Target: HEPN domain-containing protein from Candidatus Bathyarchaeota archaeon, sequence MAINEKLFKALESATHYLKEVISTLNVDFKDFEYAVWHLAADLEYALLLFSLLLGEHDASSWRPNSVGNMDLSKTIDSIRDLLDRSIKALAVGNKLDAYKFAYMARHHVFIIQEDISKRKKQEVGKK
Starting binder, sequence MSEEIVEKVREFLEEIIDDSGEEDEDIEEIAETAAEIIRELLESDDEDSQKEAVGEIYQALRRNLSPKRRKKIKKIVTKKVKKELEEQ

Every structure and binding effect described here was computed, not measured, and any of them could be wrong.

## Trial 1: Ile38 to Thr with Leu42 to Asn

The first template was the starting binder, and this mutant carried two replacements in its second helix. Honestly, the Ile38 to Thr, Leu42 to Asn mutant looked like a large step backward in the predictions, so the template stayed unchanged. In the template, Ile38 rested against the target's Leu48, while Leu42 made only light contact with the target's Lys6, Tyr45, Leu49 and Leu52. For the mutant, the model could not place the binder with confidence, so there were no new contacts to compare. Both replacements put polar groups where nonpolar ones had faced a largely nonpolar patch, which may be why the pair fared badly. Neither was tested alone.

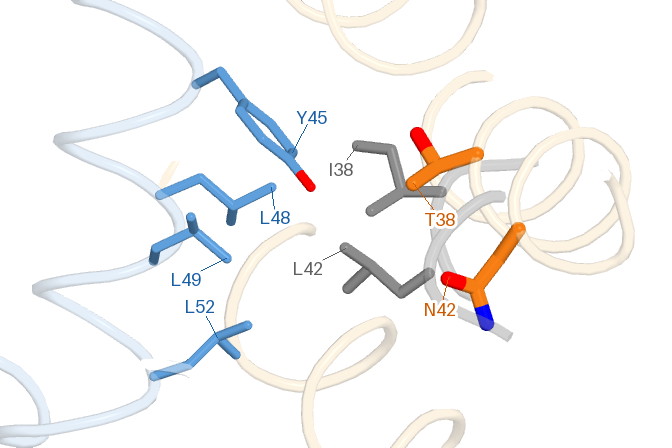
Ile38 to Thr and Leu42 to Asn, with the old side chains in gray, the new ones in orange and the target's Tyr45, Leu48, Leu49 and Leu52 in blue. Throughout, dashed lines are the polar contacts of just the one model drawn; the description keeps to bonds found in a majority of the models.

## Trial 2: Tyr58 to His

This mutant changed one residue in the binder's third helix. The Tyr58 to His variant probably bound far less strongly, according to the model, and the template was kept. Tyr58 had lain against the target's Glu44. With His58, the predicted complex was too uncertain to show what replaced that contact. His is smaller and more polar than Tyr, so it may have covered this spot less well, though that is only an inference.

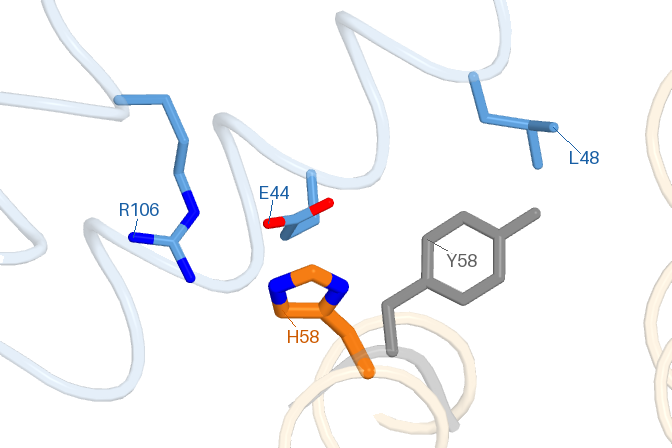
Tyr58 to His, shown with the target's Glu44, Leu48 and Arg106.

## Trial 3: Leu42 to Val with Tyr58 to His

Here the same His58 was joined by a replacement in helix 2. With Leu42 to Val and Tyr58 to His in place, predicted binding fell sharply, and the template did not change. Leu42 had touched the target only lightly, and Tyr58 had packed against the target's Glu44. Again the model gave no trustworthy placement. His58 had already done as badly by itself, so this mutant said little about Val42: it had not rescued the design, but it could not be blamed either.

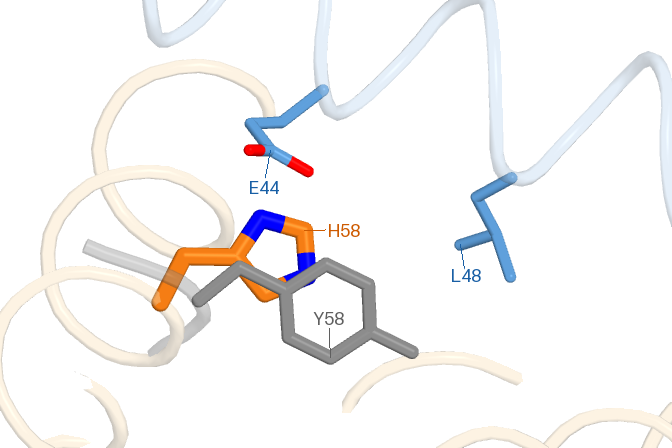
Tyr58 to His from the double mutant, beside the target's Glu44 and Leu48.

## Trial 4: Gln50 to Glu

This was a single replacement in helix 3. Honestly, the Gln50 to Glu mutant looked like an improvement in the predictions, and it became the new template. Gln50 had hydrogen-bonded to the target's Lys6 and Tyr45 and packed on Tyr45. Glu50 kept both contacts with Tyr45 and turned the one with Lys6 into a salt bridge. The binder's Glu47 also gained a salt bridge, to the target's Lys9. A negative charge suits a neighborhood that holds two lysines, which probably explains the gain.

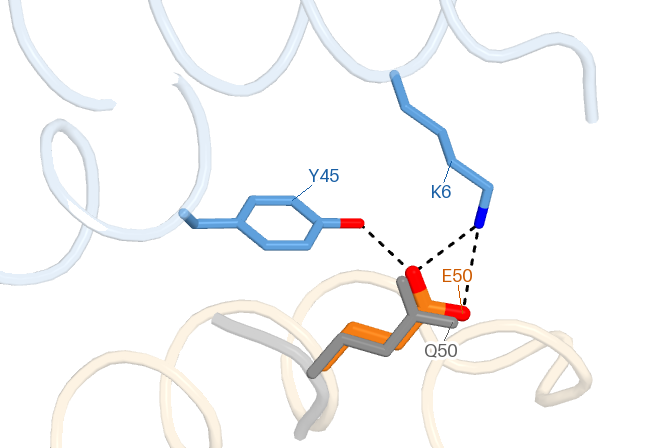
Gln50 to Glu, facing the target's Lys6 and Tyr45.

## Trial 5: Gln59 to Asp with Arg63 to Leu

Both replacements sat near the end of helix 3. The Gln59 to Asp, Arg63 to Leu variant probably bound more strongly, by the model's estimate, and it became the template. Gln59 had packed on the target's Trp37, hydrogen-bonded to its backbone, and hydrogen-bonded to Gln113. Asp59 kept only a hydrogen bond to Trp37. Position 63 had no steady contact with the target before or after. Elsewhere, the binder's Arg62 now packed on Gln113. These contacts did not explain the improvement, and the two replacements were never separated.

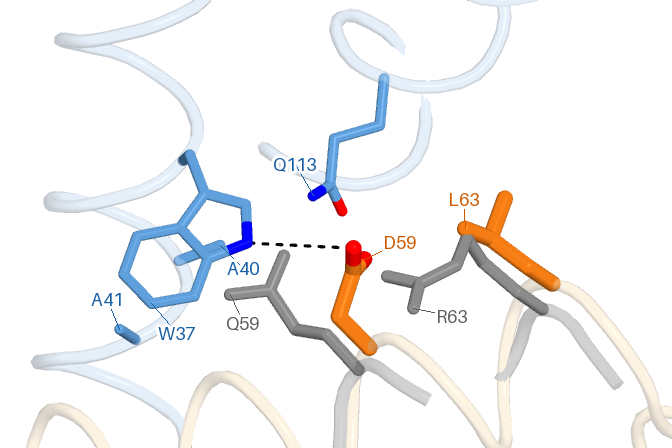
Gln59 to Asp and Arg63 to Leu, near the target's Trp37, Ala40, Ala41 and Gln113.

## Trial 6: Lys51 to Arg

This mutant swapped one basic residue for another in helix 3. With Lys51 to Arg in place, predicted binding stayed about level, so the template was left as it was. Lys51 had formed a salt bridge with the target's Asp42 and packed on Tyr45. Arg51 did both and also reached the target's Ala10. The positive charge facing Asp42 was preserved, which fits the small effect.

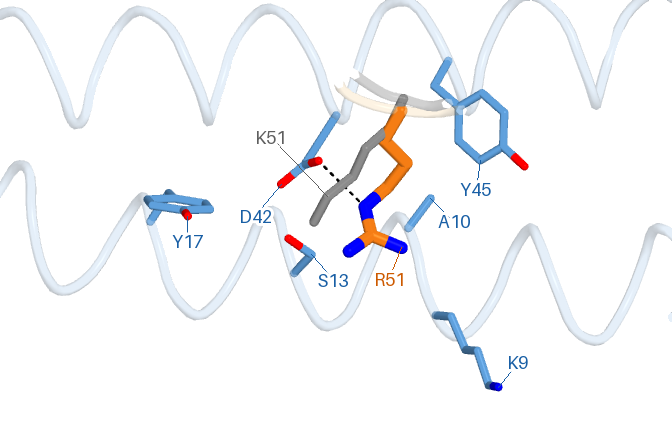
Lys51 to Arg, among the target's Lys9, Ala10, Ser13, Tyr17, Asp42 and Tyr45.

## Trial 7: Gly55 to Val with Tyr58 to His

Both replacements lay in helix 3. Honestly, the Gly55 to Val, Tyr58 to His mutant looked like a large step backward in the predictions, and the template stood. Gly55 had made slight contact with the target's Trp37 and Ala41, and Tyr58 had packed on Glu44. The modelled complex was once more too uncertain to read. Since His58 had failed alone in an earlier template, it may have been enough to cause this result, and the effect of Val55 remained unknown.

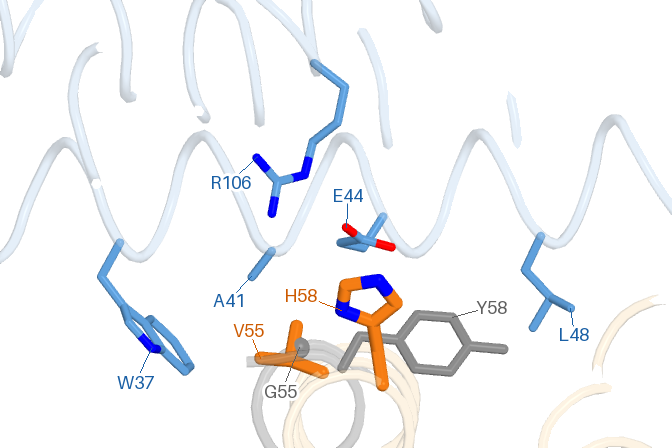
Gly55 to Val and Tyr58 to His, with the target's Trp37, Ala41, Glu44, Leu48 and Arg106.

## Trial 8: Tyr58 to Leu

Position 58 now received a nonpolar side chain instead of His. The Tyr58 to Leu variant probably bound far less strongly, the model suggested, and it was not carried forward. Tyr58 still packed on the target's Glu44 in the template, but the mutant had no reliable predicted pose. The contacts therefore could not show why Leu58 failed in this template.

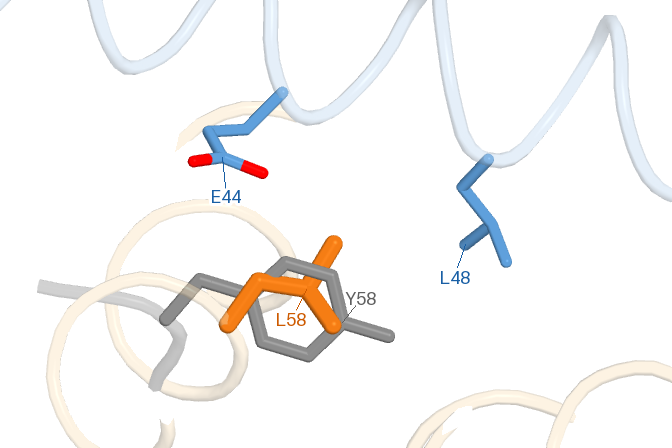
Tyr58 to Leu, by the target's Glu44 and Leu48.

## Trial 9: Glu56 to Asp with Arg70 to Glu

One replacement was in helix 3, the other in helix 4. With Glu56 to Asp and Arg70 to Glu in place, predicted binding fell, and the template was retained. Asp56 still packed on the target's Trp37, as Glu56 had. Arg70 had packed on the target's Phe110, but Glu70 made no steady contact. Three contacts were also lost elsewhere: Val54 with Glu44, Arg62 with Gln113, and the hydrogen bond from Thr78 to Ser51. The loss at Phe110 may have contributed, though the pair was not separated.

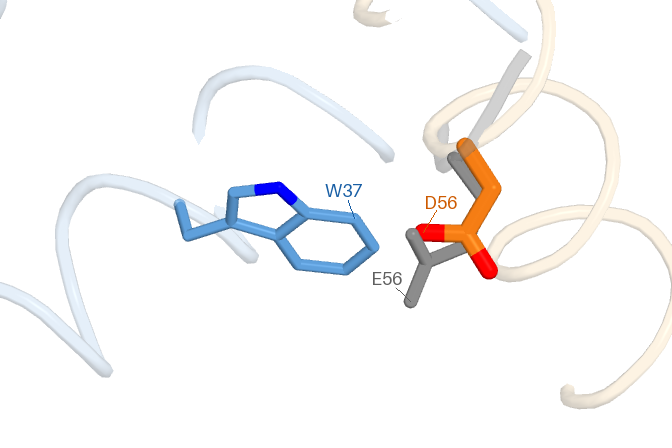
Glu56 to Asp, against the target's Trp37.

## Trial 10: Glu47 to Asp with Arg70 to Met

These replacements again paired helix 3 with helix 4. Honestly, the Glu47 to Asp, Arg70 to Met mutant looked like a step backward in the predictions, and the template remained. Glu47 had packed on the target's Met1 and Lys6. The shorter Asp47 formed salt bridges with Lys6 and Lys9 but no longer packed on Met1. Met70 lost Arg70's contact with Phe110, and Thr78 lost its hydrogen bond to Ser51. Lost packing may have outweighed the new salt bridges, but which replacement mattered was unclear.

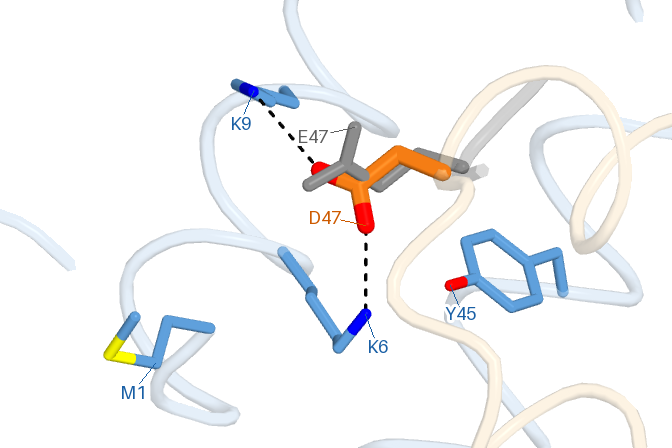
Glu47 to Asp, near the target's Met1, Lys6, Lys9 and Tyr45.

## Trial 11: Lys51 to Arg with Arg70 to Phe

Arg51 returned, this time with an aromatic residue at position 70. The Lys51 to Arg, Arg70 to Phe variant probably bound more strongly, as modelled, and it became the new template. Arg51 kept the salt bridge with the target's Asp42 and packed on Ala10 and Tyr45. Phe70 packed on Phe110, as Arg70 had. Glu47 gained packing on Lys9 and Glu52 on Trp37, while Ile38, Val54 and Thr78 lost contacts with Leu48, Glu44 and Ser51. Arg51 alone had been neutral in this same template, so the gain probably came from Phe70, perhaps through one aromatic ring meeting another, or from the pair together.

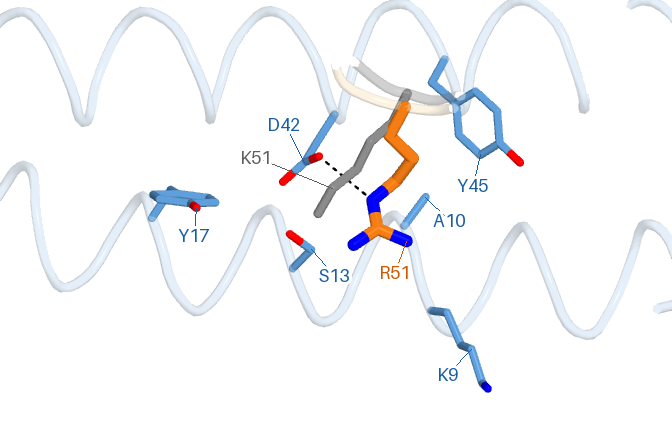
Lys51 to Arg, with the target's Lys9, Ala10, Ser13, Tyr17, Asp42 and Tyr45.

## Trial 12: Asp19 to Ser with Tyr58 to Leu

Leu58 was tried again, now with a loop replacement and in a template carrying Arg51 and Phe70. With Asp19 to Ser and Tyr58 to Leu in place, predicted binding rose, and the mutant became the template. Position 19 had no steady contact with the target either way. Tyr58 had packed on the target's Glu44; Leu58 packed on both Glu44 and Leu48. Asp59 exchanged its hydrogen bond to Trp37 for a salt bridge with Arg106 and a hydrogen bond to Gln113. Arg62 gained Glu44, but Lys74 lost its salt bridge there, and Glu47 lost Lys9. Nonpolar contact with Leu48 may have helped, yet nothing showed whether Ser19 or the altered template let Leu58 succeed.

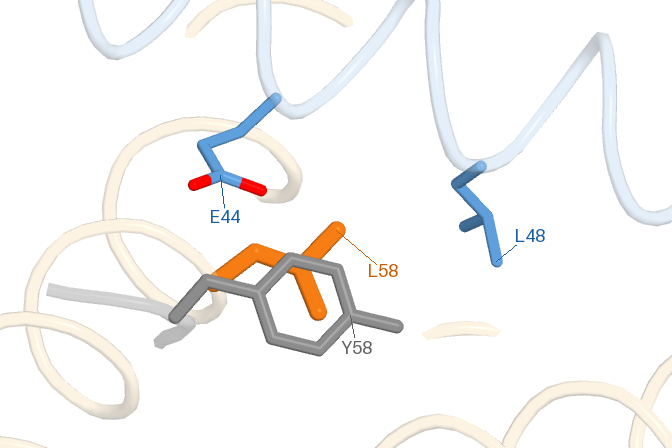
Tyr58 to Leu, against the target's Glu44 and Leu48.

## Trial 13: Thr33 to Val with Thr78 to Val

These replacements fell in helices 2 and 4. Honestly, the Thr33 to Val, Thr78 to Val mutant looked like a wash in the predictions, so the template was kept. Position 33 had no steady contact with the target before or after. Val78 packed on the target's Ser51 just as Thr78 had, while Lys74 lost its packing on Leu48. Thr and Val are similar in size, which may be why so little changed.

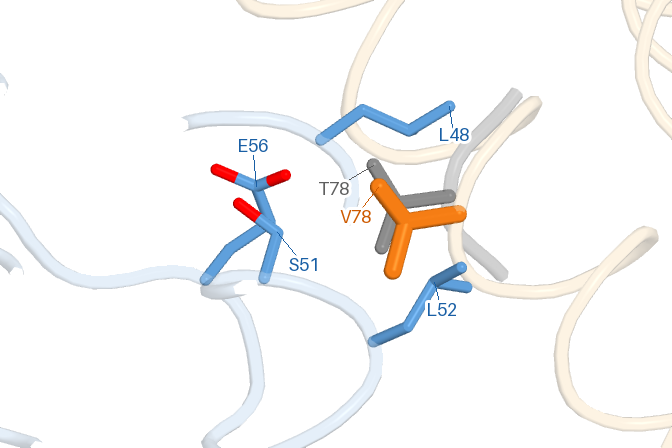
Thr78 to Val, around the target's Leu48, Ser51, Leu52 and Glu56.

## Trial 14: Leu58 to Ile

This single replacement changed only the shape of a nonpolar side chain. The Leu58 to Ile variant probably bound far less strongly, the model indicated, and it was dropped. Ile58 still packed on the target's Glu44 and Leu48, exactly as Leu58 had. Elsewhere, the binder's Asp59 came close to Glu44, placing two negative charges near each other, and Glu52 lost Trp37. That repulsion may have hurt, but the contacts did not fully explain so large a drop.

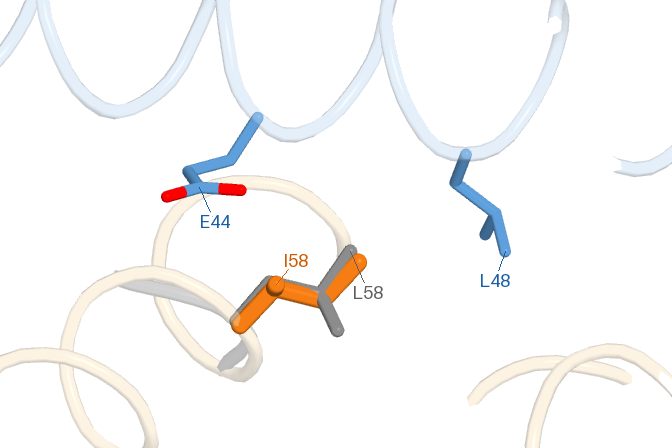
Leu58 to Ile, next to the target's Glu44 and Leu48.

## Trial 15: Arg39 to Ile with Leu42 to Met

Both replacements were in helix 2. With Arg39 to Ile and Leu42 to Met in place, predicted binding rose, and the mutant became the template. Position 39 had no steady contact with the target in either version. Leu42 had lightly touched the target's Lys6, Tyr45 and Leu52; Met42 lightly touched Leu49 and Leu52 instead. Glu52 lost its packing on Trp37. Nothing in these contacts accounted for the gain, and it could not be assigned to either replacement.

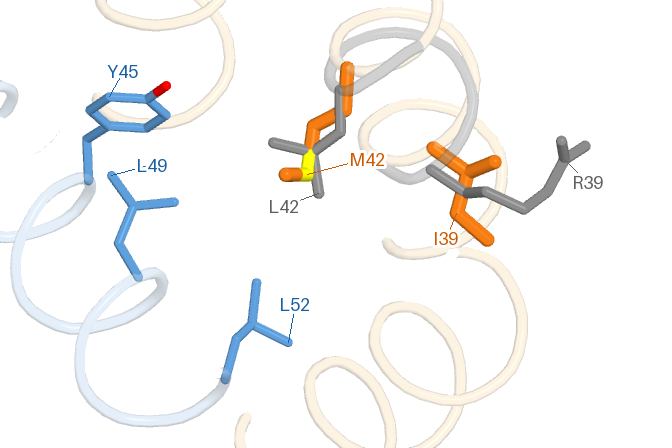
Arg39 to Ile and Leu42 to Met, with the target's Tyr45, Leu49 and Leu52.

## Trial 16: Val54 to Phe with Pro67 to Ile

A larger side chain entered helix 3, alongside a replacement at position 67 in helix 4. Honestly, the Val54 to Phe, Pro67 to Ile mutant looked like a large step backward in the predictions, and the template was not replaced. Val54 had packed on the target's Tyr45; Phe54 packed on Tyr45, Glu44 and Leu48. Ile67 brushed Phe110, where Pro67 had no steady contact. But Leu58 lost Leu48, Arg51 lost Ser13, and Asp59 lost its salt bridge with Arg106. The bulky Phe54 may have displaced its neighbors, though Ile67 could have contributed.

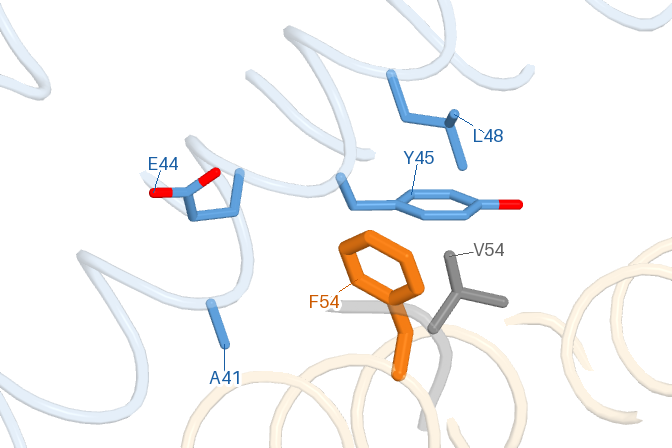
Val54 to Phe, beside the target's Ala41, Glu44, Tyr45 and Leu48.

## The final design

The mutant from Trial 15 remained the best design, and was predicted to bind far better than the starting binder.

Final design, sequence MSEEIVEKVREFLEEIIDSSGEEDEDIEEIAETAAEIIIELMESDDEDSEREAVGEILDALRLNLSPKRFKKIKKIVTKKVKKELEEQ

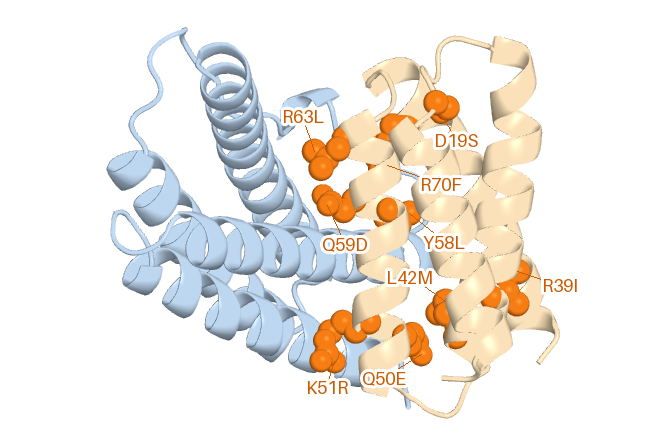
The whole final complex, with the target in pale blue, the binder in pale orange and the side chains that differ from the start as orange spheres.

## What this target wants from a binder

The predictions favored a binder whose third helix carried most of the interface, with helix 4 in support.

Acidic side chains suited positions 47 and 50, near the target's Lys6 and Lys9. Glu50 had the clearest support, because it was tested alone. Position 51 wanted a positive charge for Asp42, and Lys and Arg served about equally well.

Position 58 was the most sensitive. The final template favored Leu against Glu44 and Leu48, but Leu had failed in an earlier one. His failed alone and in both pairs, and Ile failed alone, so neither polarity nor a change of nonpolar shape was safe there. Nearby, Val54 was best left modest in size, although Phe54 was tried only with Ile67.

Asp59 ended up paired with the target's Arg106 and Gln113, and Arg62 with Glu44. At position 70, Phe was favored over Glu or Met, with some doubt because each came with another replacement. Position 78 tolerated either Thr or Val against Ser51.

The predictions advised against polar replacements at 38 and 42 together. They also showed that extra contacts alone did not promise stronger binding, and that a replacement's effect could depend on the template around it.